# A minibinder and its interface with a chromate resistance protein

The target was a chromate resistance protein from Chloroflexota: MKWVTRQNLHIDRTACAWLIRKYLDAEAVFVFVPKETDPETVEGHTFDFRGGEYSHEGKRCTFEVMLARHGLDADPALVEMGRILRDADVLPSRSRRPEAAGVDAVIRGFQRTAPDDHEKLRLTEPLYDALYAYCQMKLANQQPRPATPRPRLRLSRRPTTPE

The starting minibinder was: MSVREAAKNYAELMMFLYIHARDPELRRLFDRMNREMRRIARTGDAELYRRYQGENRRVLERYLRDPEFREKLRENPHYRGAAERLGIRYEQ

Structure prediction before any mutation:
């Protein structure tokens, strides 16, 4: 399917494009249009347009709106990723998530090094793959241990590399 | 319900089928049917709606009864709402 958003991508739209390609449409074709384009005149699925198909709703960013609409908010790693990305986009320095400042810094770097919006999508795709995997590991480490009585955890005594 | 609103709900459900379809031929069918209904939702063309509405309903009723699609539909209030607004039976 064709997916259309405003040109000059930032965190919010690169994250939405990642979500679309990974979870909604592996055959997504992205098109970037001037910001003053009327979303009602566009052929394709619009995202992060005012009054478009996918846009901010209340306190939720477009990424979080997409999660809720498609039932993807059942994945707590996607929910955590969305919160990091929202904070990185809005106010990274005041986020309780230290990842937000890091993500913001890297994406700002891509604003300088990427020659166009298609390159921004290409460069941010592996970044968001890694951020999602990080969110999975972060939440797994925060889950309570099973209540099953286990006298000892298995301790690894084998060094990874002796030299 | 207006032609525009009905066509929008049909287009939503074709999007749902597209997202979850594994068969490339079915994906192409659902993509085409989604595009047709999105055009009708945009234009309000009652003639085109009458032409395509019956086929869209038959396709939805056929595939939403498939346990794989039905299970995912039950878990998604947004798409389940679209099916209910159109009176599409997916039997639970």

The site included the target's Met1 and Trp3, its acidic loop residues Asp25 and Glu27, a patch around His45 and Glu53, and a helix bearing Arg69 and His70. All structures and binding outcomes here were computational estimates, and none was measured.

## Target Met1 and Arg69

Asn34 to His with His78 to Tyr was predicted to reduce affinity relative to the starting design. Binder Asn34 had rested against target Met1, and binder His78 against target Arg69. The mutant could not be placed reliably, leaving the cause unclear.

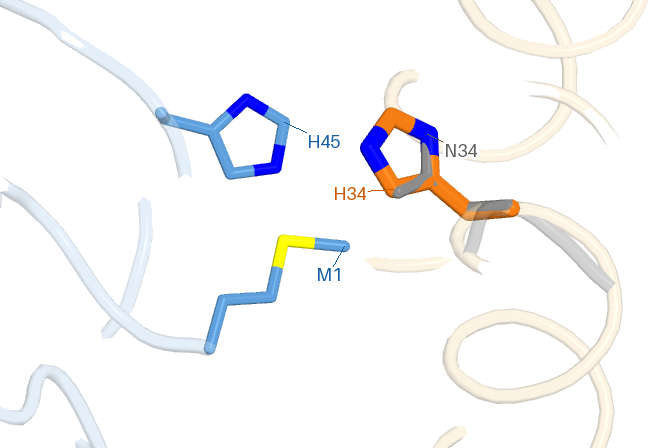
Asn34 to His, overlaid on the earlier pose, with the old side chain gray, the new one orange, and target Met1 and His45 blue. In every panel, a dashed line is a polar contact in that particular model; the text counts only contacts that most of the models share.

With Asp31 to Glu and His78 to Tyr, affinity was estimated to be higher than at the start. Asp31 had only grazed target Met1, whereas the longer Glu lay against it and hydrogen-bonded to its backbone. Tyr78 still met target Arg69, while binder Tyr18 lost a hydrogen bond to target Glu27. The extra reach may have helped, but neither mutation was tested alone. Both were carried forward.

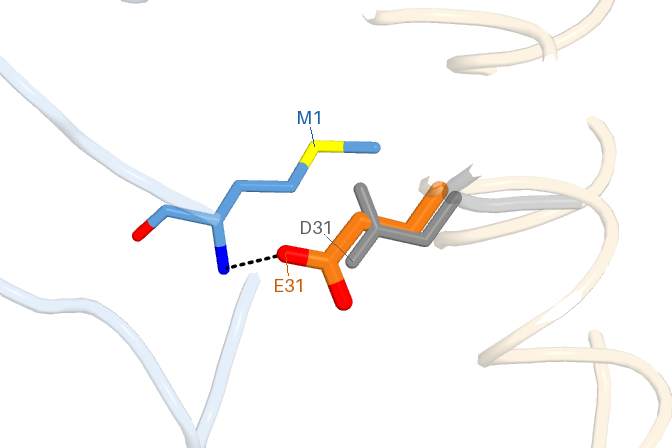
Asp31 to Glu beside target Met1.

Tyr78 to Trp was modelled as binding about as tightly as the best design so far, and Tyr stayed. Either ring lay against target Arg69, suggesting that both offered a suitable flat surface for arginine. Binder Arg27 lost its salt bridge to target Glu27.

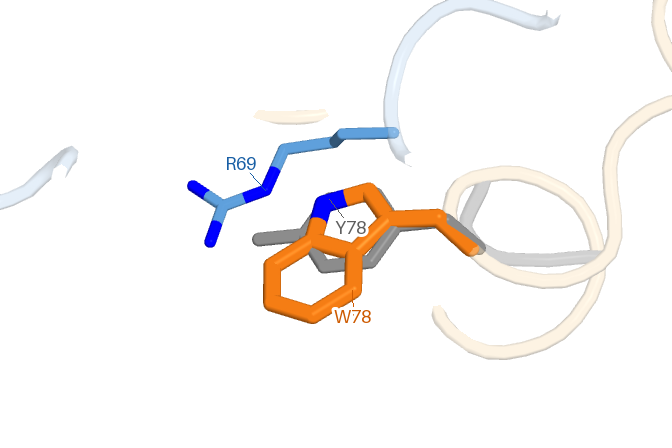
Tyr78 to Trp beside target Arg69.

## The binder's first and fifth helices

Met15 to Asn was expected to bind far more weakly than the best design so far. Met had nestled against target Met1, Trp3 and His45, and the mutant had no dependable pose. A short, polar amide probably suited this largely hydrophobic patch poorly.

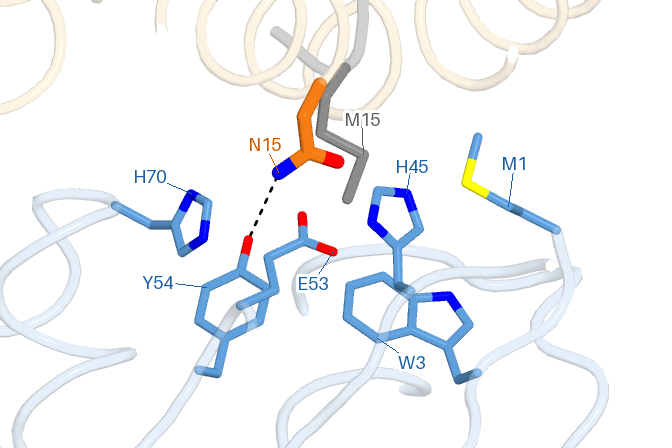
Met15 to Asn among target Met1, Trp3 and His45.

Given Tyr78 to Gln, the binder was predicted to bind far worse. No convincing complex emerged. Since Trp had been tolerated, the likely loss was an aromatic face against target Arg69.

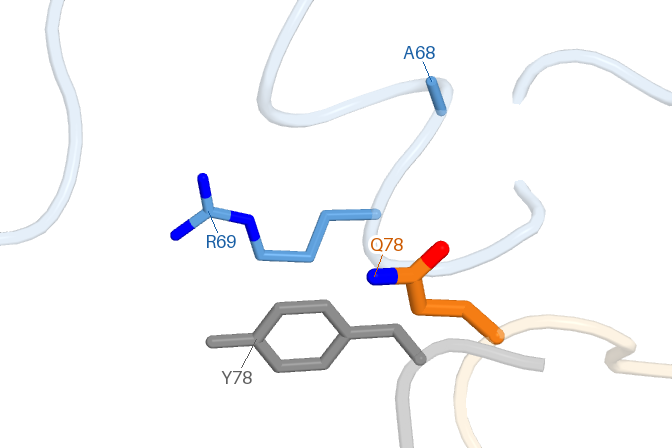
Tyr78 to Gln near target Ala68 and Arg69.

Tyr18 to His was predicted to reduce affinity sharply. Tyr had contacted target Met1 and Asp25, hydrogen-bonding to the latter. The mutant's placement was uncertain, but the smaller ring may have lacked the reach for both jobs.

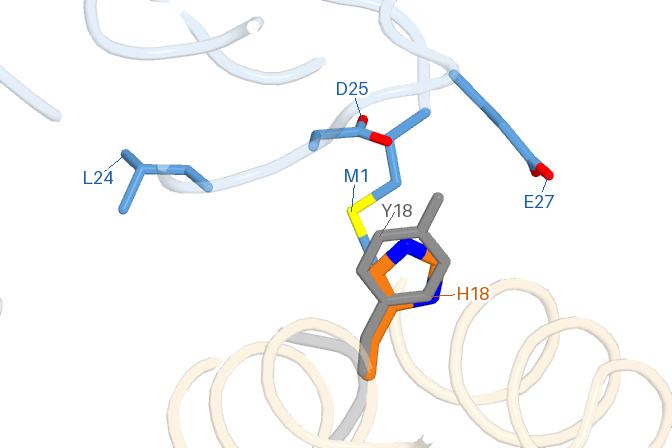
Tyr18 to His, overlaid on the earlier pose, near target Met1 and Asp25.

Affinity with Asn76 to Trp and Tyr79 to Thr was estimated to be lower than that of the best design so far. Position 76 shifted its hydrogen bond from the backbone of target Arg69 to that of His70, and leaned on His70 and Gly71. Thr79 gave up Tyr's contact with target His70 and only brushed Arg69, while binder Arg27 lost its bridge to target Glu27. These losses may have outweighed the new packing.

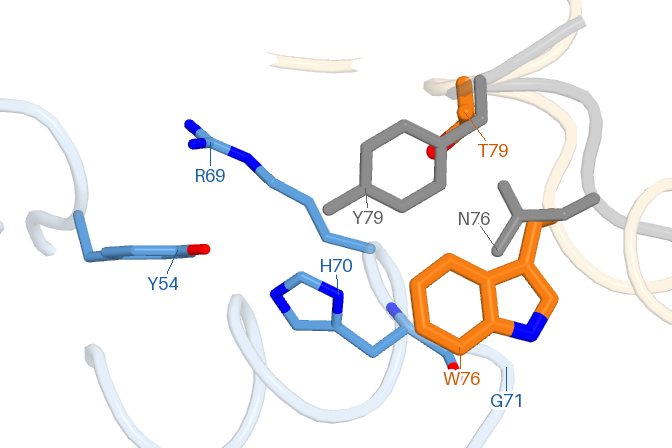
Asn76 to Trp and Tyr79 to Thr near target Arg69, His70 and Gly71.

Tyr18 to Trp made a looser binder in the prediction. The larger ring reached target Trp3 as well as Met1 and Asp25, but lost the hydrogen bond to Asp25. Binder Met15 and Asn34 also came away from target Met1, and binder Arg27 lost its bridge to target Glu27, suggesting that the bulk disturbed the surrounding fit.

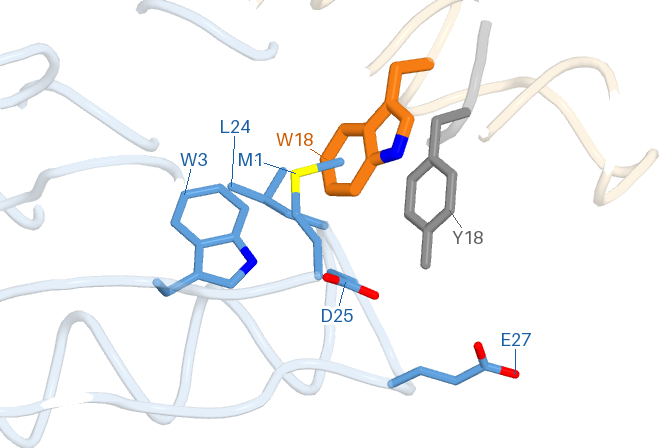
Tyr18 to Trp near target Met1, Trp3 and Asp25.

## Around target Met1, His45 and His70

Met15 to Tyr with Asn34 to Tyr was expected to bind far more weakly. Both original residues had touched target Met1, and Asn34 had hydrogen-bonded to target His45. Two large rings may have crowded this region, though no reliable pose was available to show it.

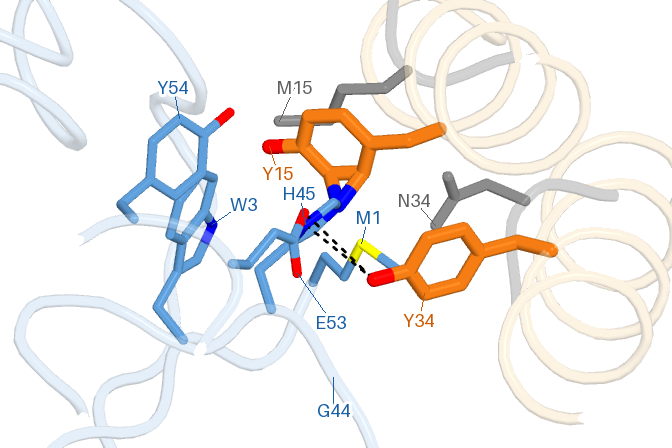
Met15 to Tyr and Asn34 to Tyr near target Met1, Trp3 and His45.

Given Asn34 to Asp, the binder was predicted to bind far better, and it became the best design so far. Like Asn, Asp touched target Met1 and hydrogen-bonded to His45, while binder Met15 lost contact with target Met1. The contacts alone therefore did not explain the gain. Possibly a carboxylate of nearly the same size made a stronger partner for the histidine.

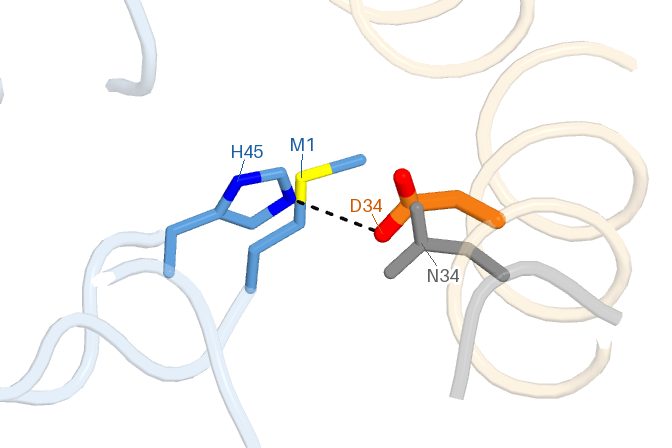
Asn34 to Asp beside target Met1 and His45.

Tyr79 to Leu, made on this new design, was predicted to reduce affinity greatly. Tyr had lain against target His70, whereas Leu merely skimmed Arg69. Binder Met15 gained contact with target His70, apparently without making up for the missing ring.

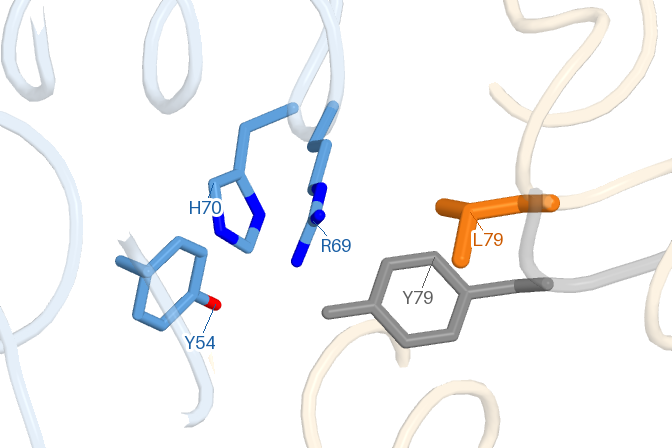
Tyr79 to Leu near target Tyr54, Arg69 and His70.

The Glu31 to Tyr mutant's affinity was estimated to be far lower. Glu had fitted against target Met1 and bonded to its backbone, and the mutant could not be positioned with confidence. A bulky, neutral ring was probably a poor substitute for the flexible acid.

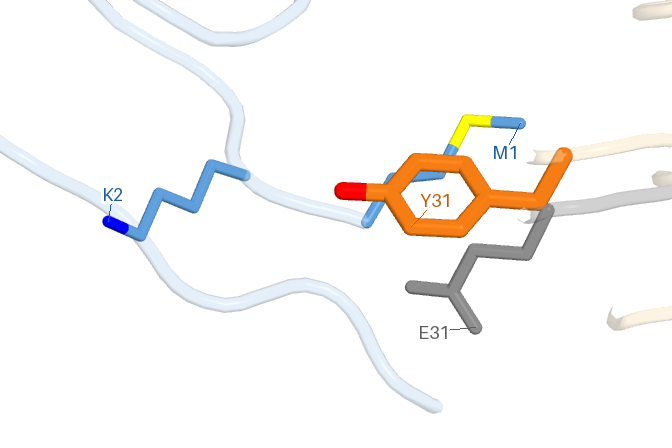
Glu31 to Tyr beside target Met1 and Lys2.

## The edges of the interface

Tyr90 to Phe left predicted binding about the same and was not kept. Neither residue made steady contact with the target from this loop, so the hydroxyl probably mattered little. Elsewhere, binder Arg42 lost contact with target Glu40.

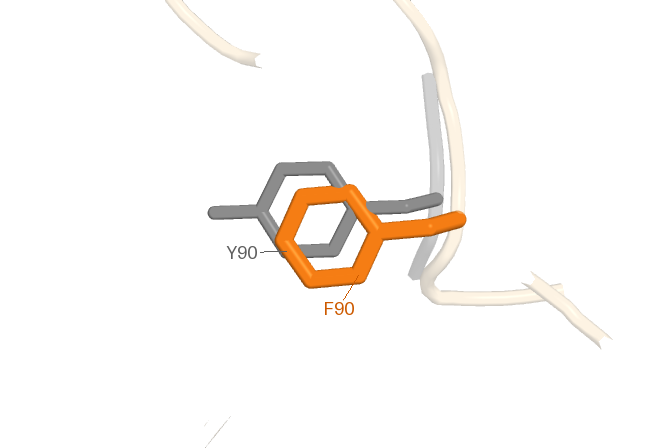
Tyr90 to Phe, with no target residue close enough to draw.

Arg42 to Gln with Tyr78 to Asp was expected to bind far more weakly. Arg42 had stretched along target Glu40, Thr41 and Glu43, while Gln scarcely reached Glu40 and Val42. Asp78 still touched target Arg69 but formed no salt bridge. Losing a positive charge near acidic residues, losing the ring, or both could have been responsible.

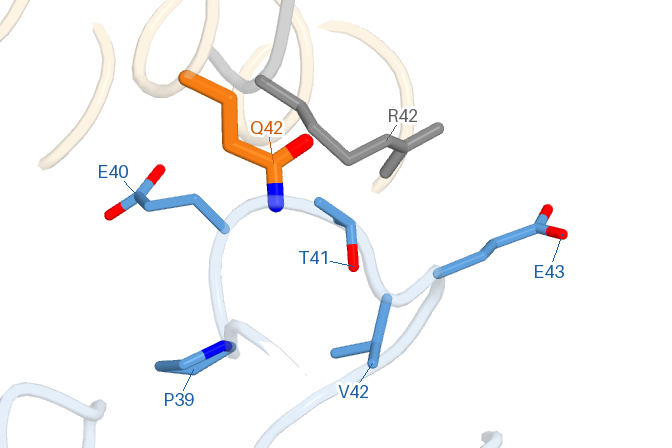
Arg42 to Gln near target Glu40, Thr41, Val42 and Glu43.

## Target Asp25, Trp3 and Glu53

Given Tyr18 to Lys, the binder was predicted to bind far worse, with no trustworthy pose. Although a positive charge might seem suited to target Asp25, it apparently could not replace a ring that both covered target Met1 and presented a hydroxyl.

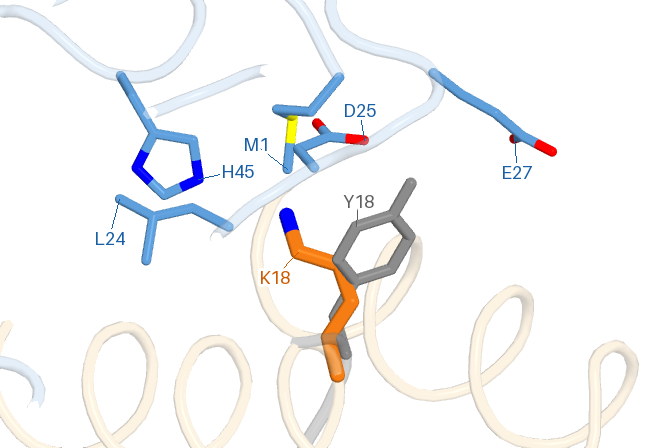
Tyr18 to Lys near target Met1, Asp25 and Glu27.

Met15 to Leu was predicted to enhance affinity and was carried forward. In the preceding best design, Met had touched target Trp3, His45 and Tyr54. Leu kept the first two and exchanged Tyr54 for Met1, so its branched, less flexible hydrophobic chain may have fitted more snugly. The gain came although binder Glu12 now sat near the like-charged target Glu53, and binder Arg27 lost its bridge to target Glu27.

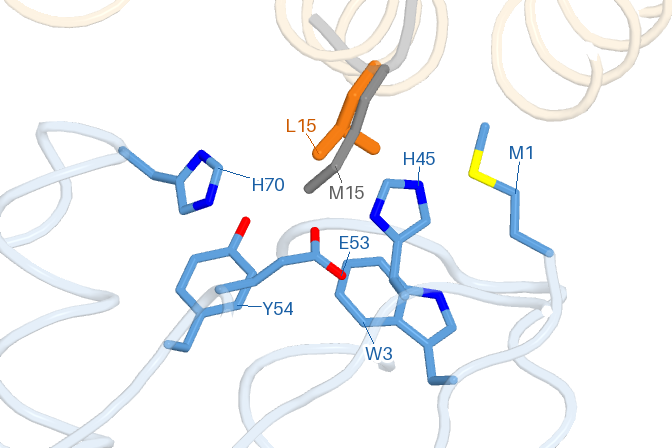
Met15 to Leu among target Met1, Trp3, His45 and Tyr54.

Affinity with Leu15 to Thr and Arg38 to Trp was estimated to be far below that of the Leu15 design. Arg38 had lain against target His45, hydrogen-bonded to it and to the Gly44 backbone, and formed a salt bridge with target Glu53. Trp removed that charge and Thr offered less hydrophobic surface, but their effects could not be separated, and the pose was uncertain.

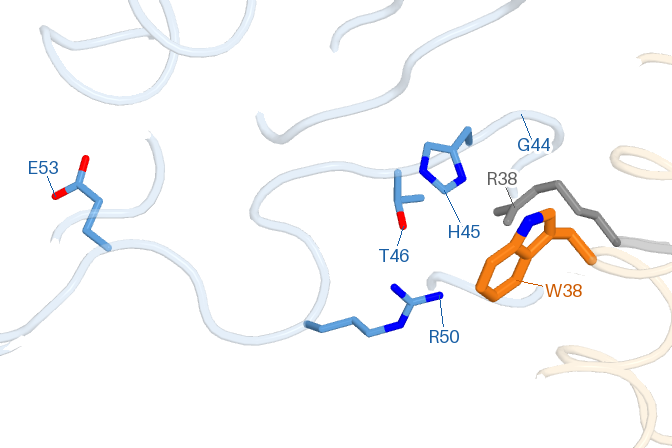
Arg38 to Trp near target Gly44, His45 and Glu53.

Leu15 to Phe with Arg38 to Glu was modelled as a much looser binder. Phe kept Leu's partners. Glu38 retained a hydrogen bond to target His45 but lost Arg's other contacts and placed a negative charge beside target Glu53. Binder Tyr18 replaced Glu31 in bonding to the target Met1 backbone, binder Arg27 regained target Glu27, and binder Arg42 left target Glu43. Charge repulsion was a plausible cause, though Phe may have contributed.

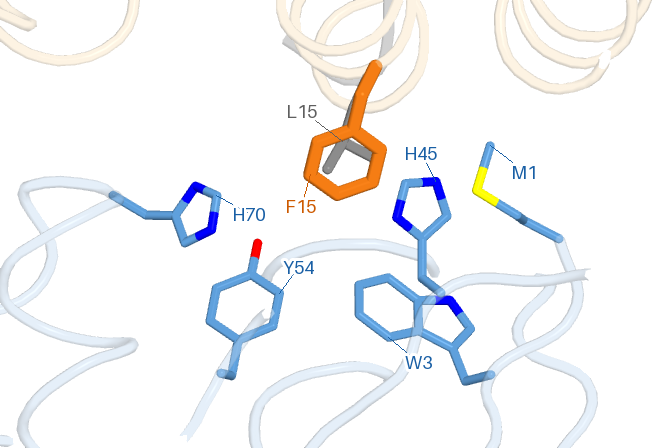
Leu15 to Phe among target Met1, Trp3 and His45.

## The whole interface

The best design overall combined Met15 to Leu, Asp31 to Glu, Asn34 to Asp and His78 to Tyr. Its interface was modelled with confidence, and it was predicted to bind far better than the start.

Its sequence was: MSVREAAKNYAELMLFLYIHARDPELRRLFERMDREMRRIARTGDAELYRRYQGENRRVLERYLRDPEFREKLRENPYYRGAAERLGIRYEQ

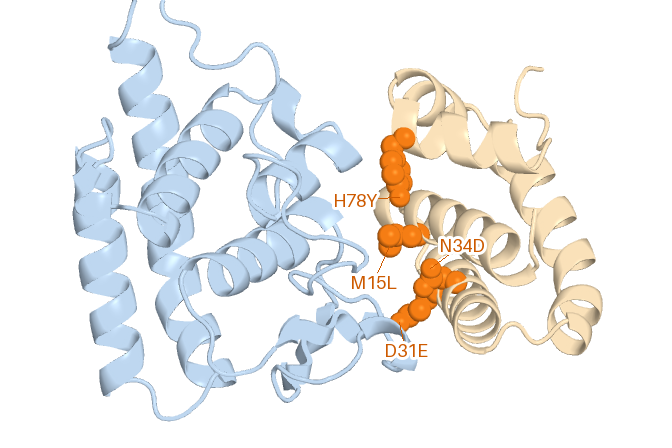
The final complex, with the target pale blue, the binder pale orange and the changed side chains as orange spheres.

The predictions favored a medium-sized hydrophobic residue at binder position 15, preferably Leu, against target Met1, Trp3 and His45. Around it, they favored Tyr18 bonding to target Asp25, Glu31 reaching the target Met1 backbone, and especially Asp34 beside target His45. Aromatic rings suited the target's helix, with Tyr or Trp at binder position 78 facing Arg69 and Tyr at 79 facing His70. Binder Arg38 and Arg42 appeared worth keeping near the target's acidic residues, although each was changed only in a double mutant.

The predictions disfavored a small polar residue at 15, His, Trp or Lys at 18, Tyr at 31, and loss of the ring at 78 or 79. On the weaker evidence of paired mutations, they also argued against rings at 34 and a negative charge facing target Glu53.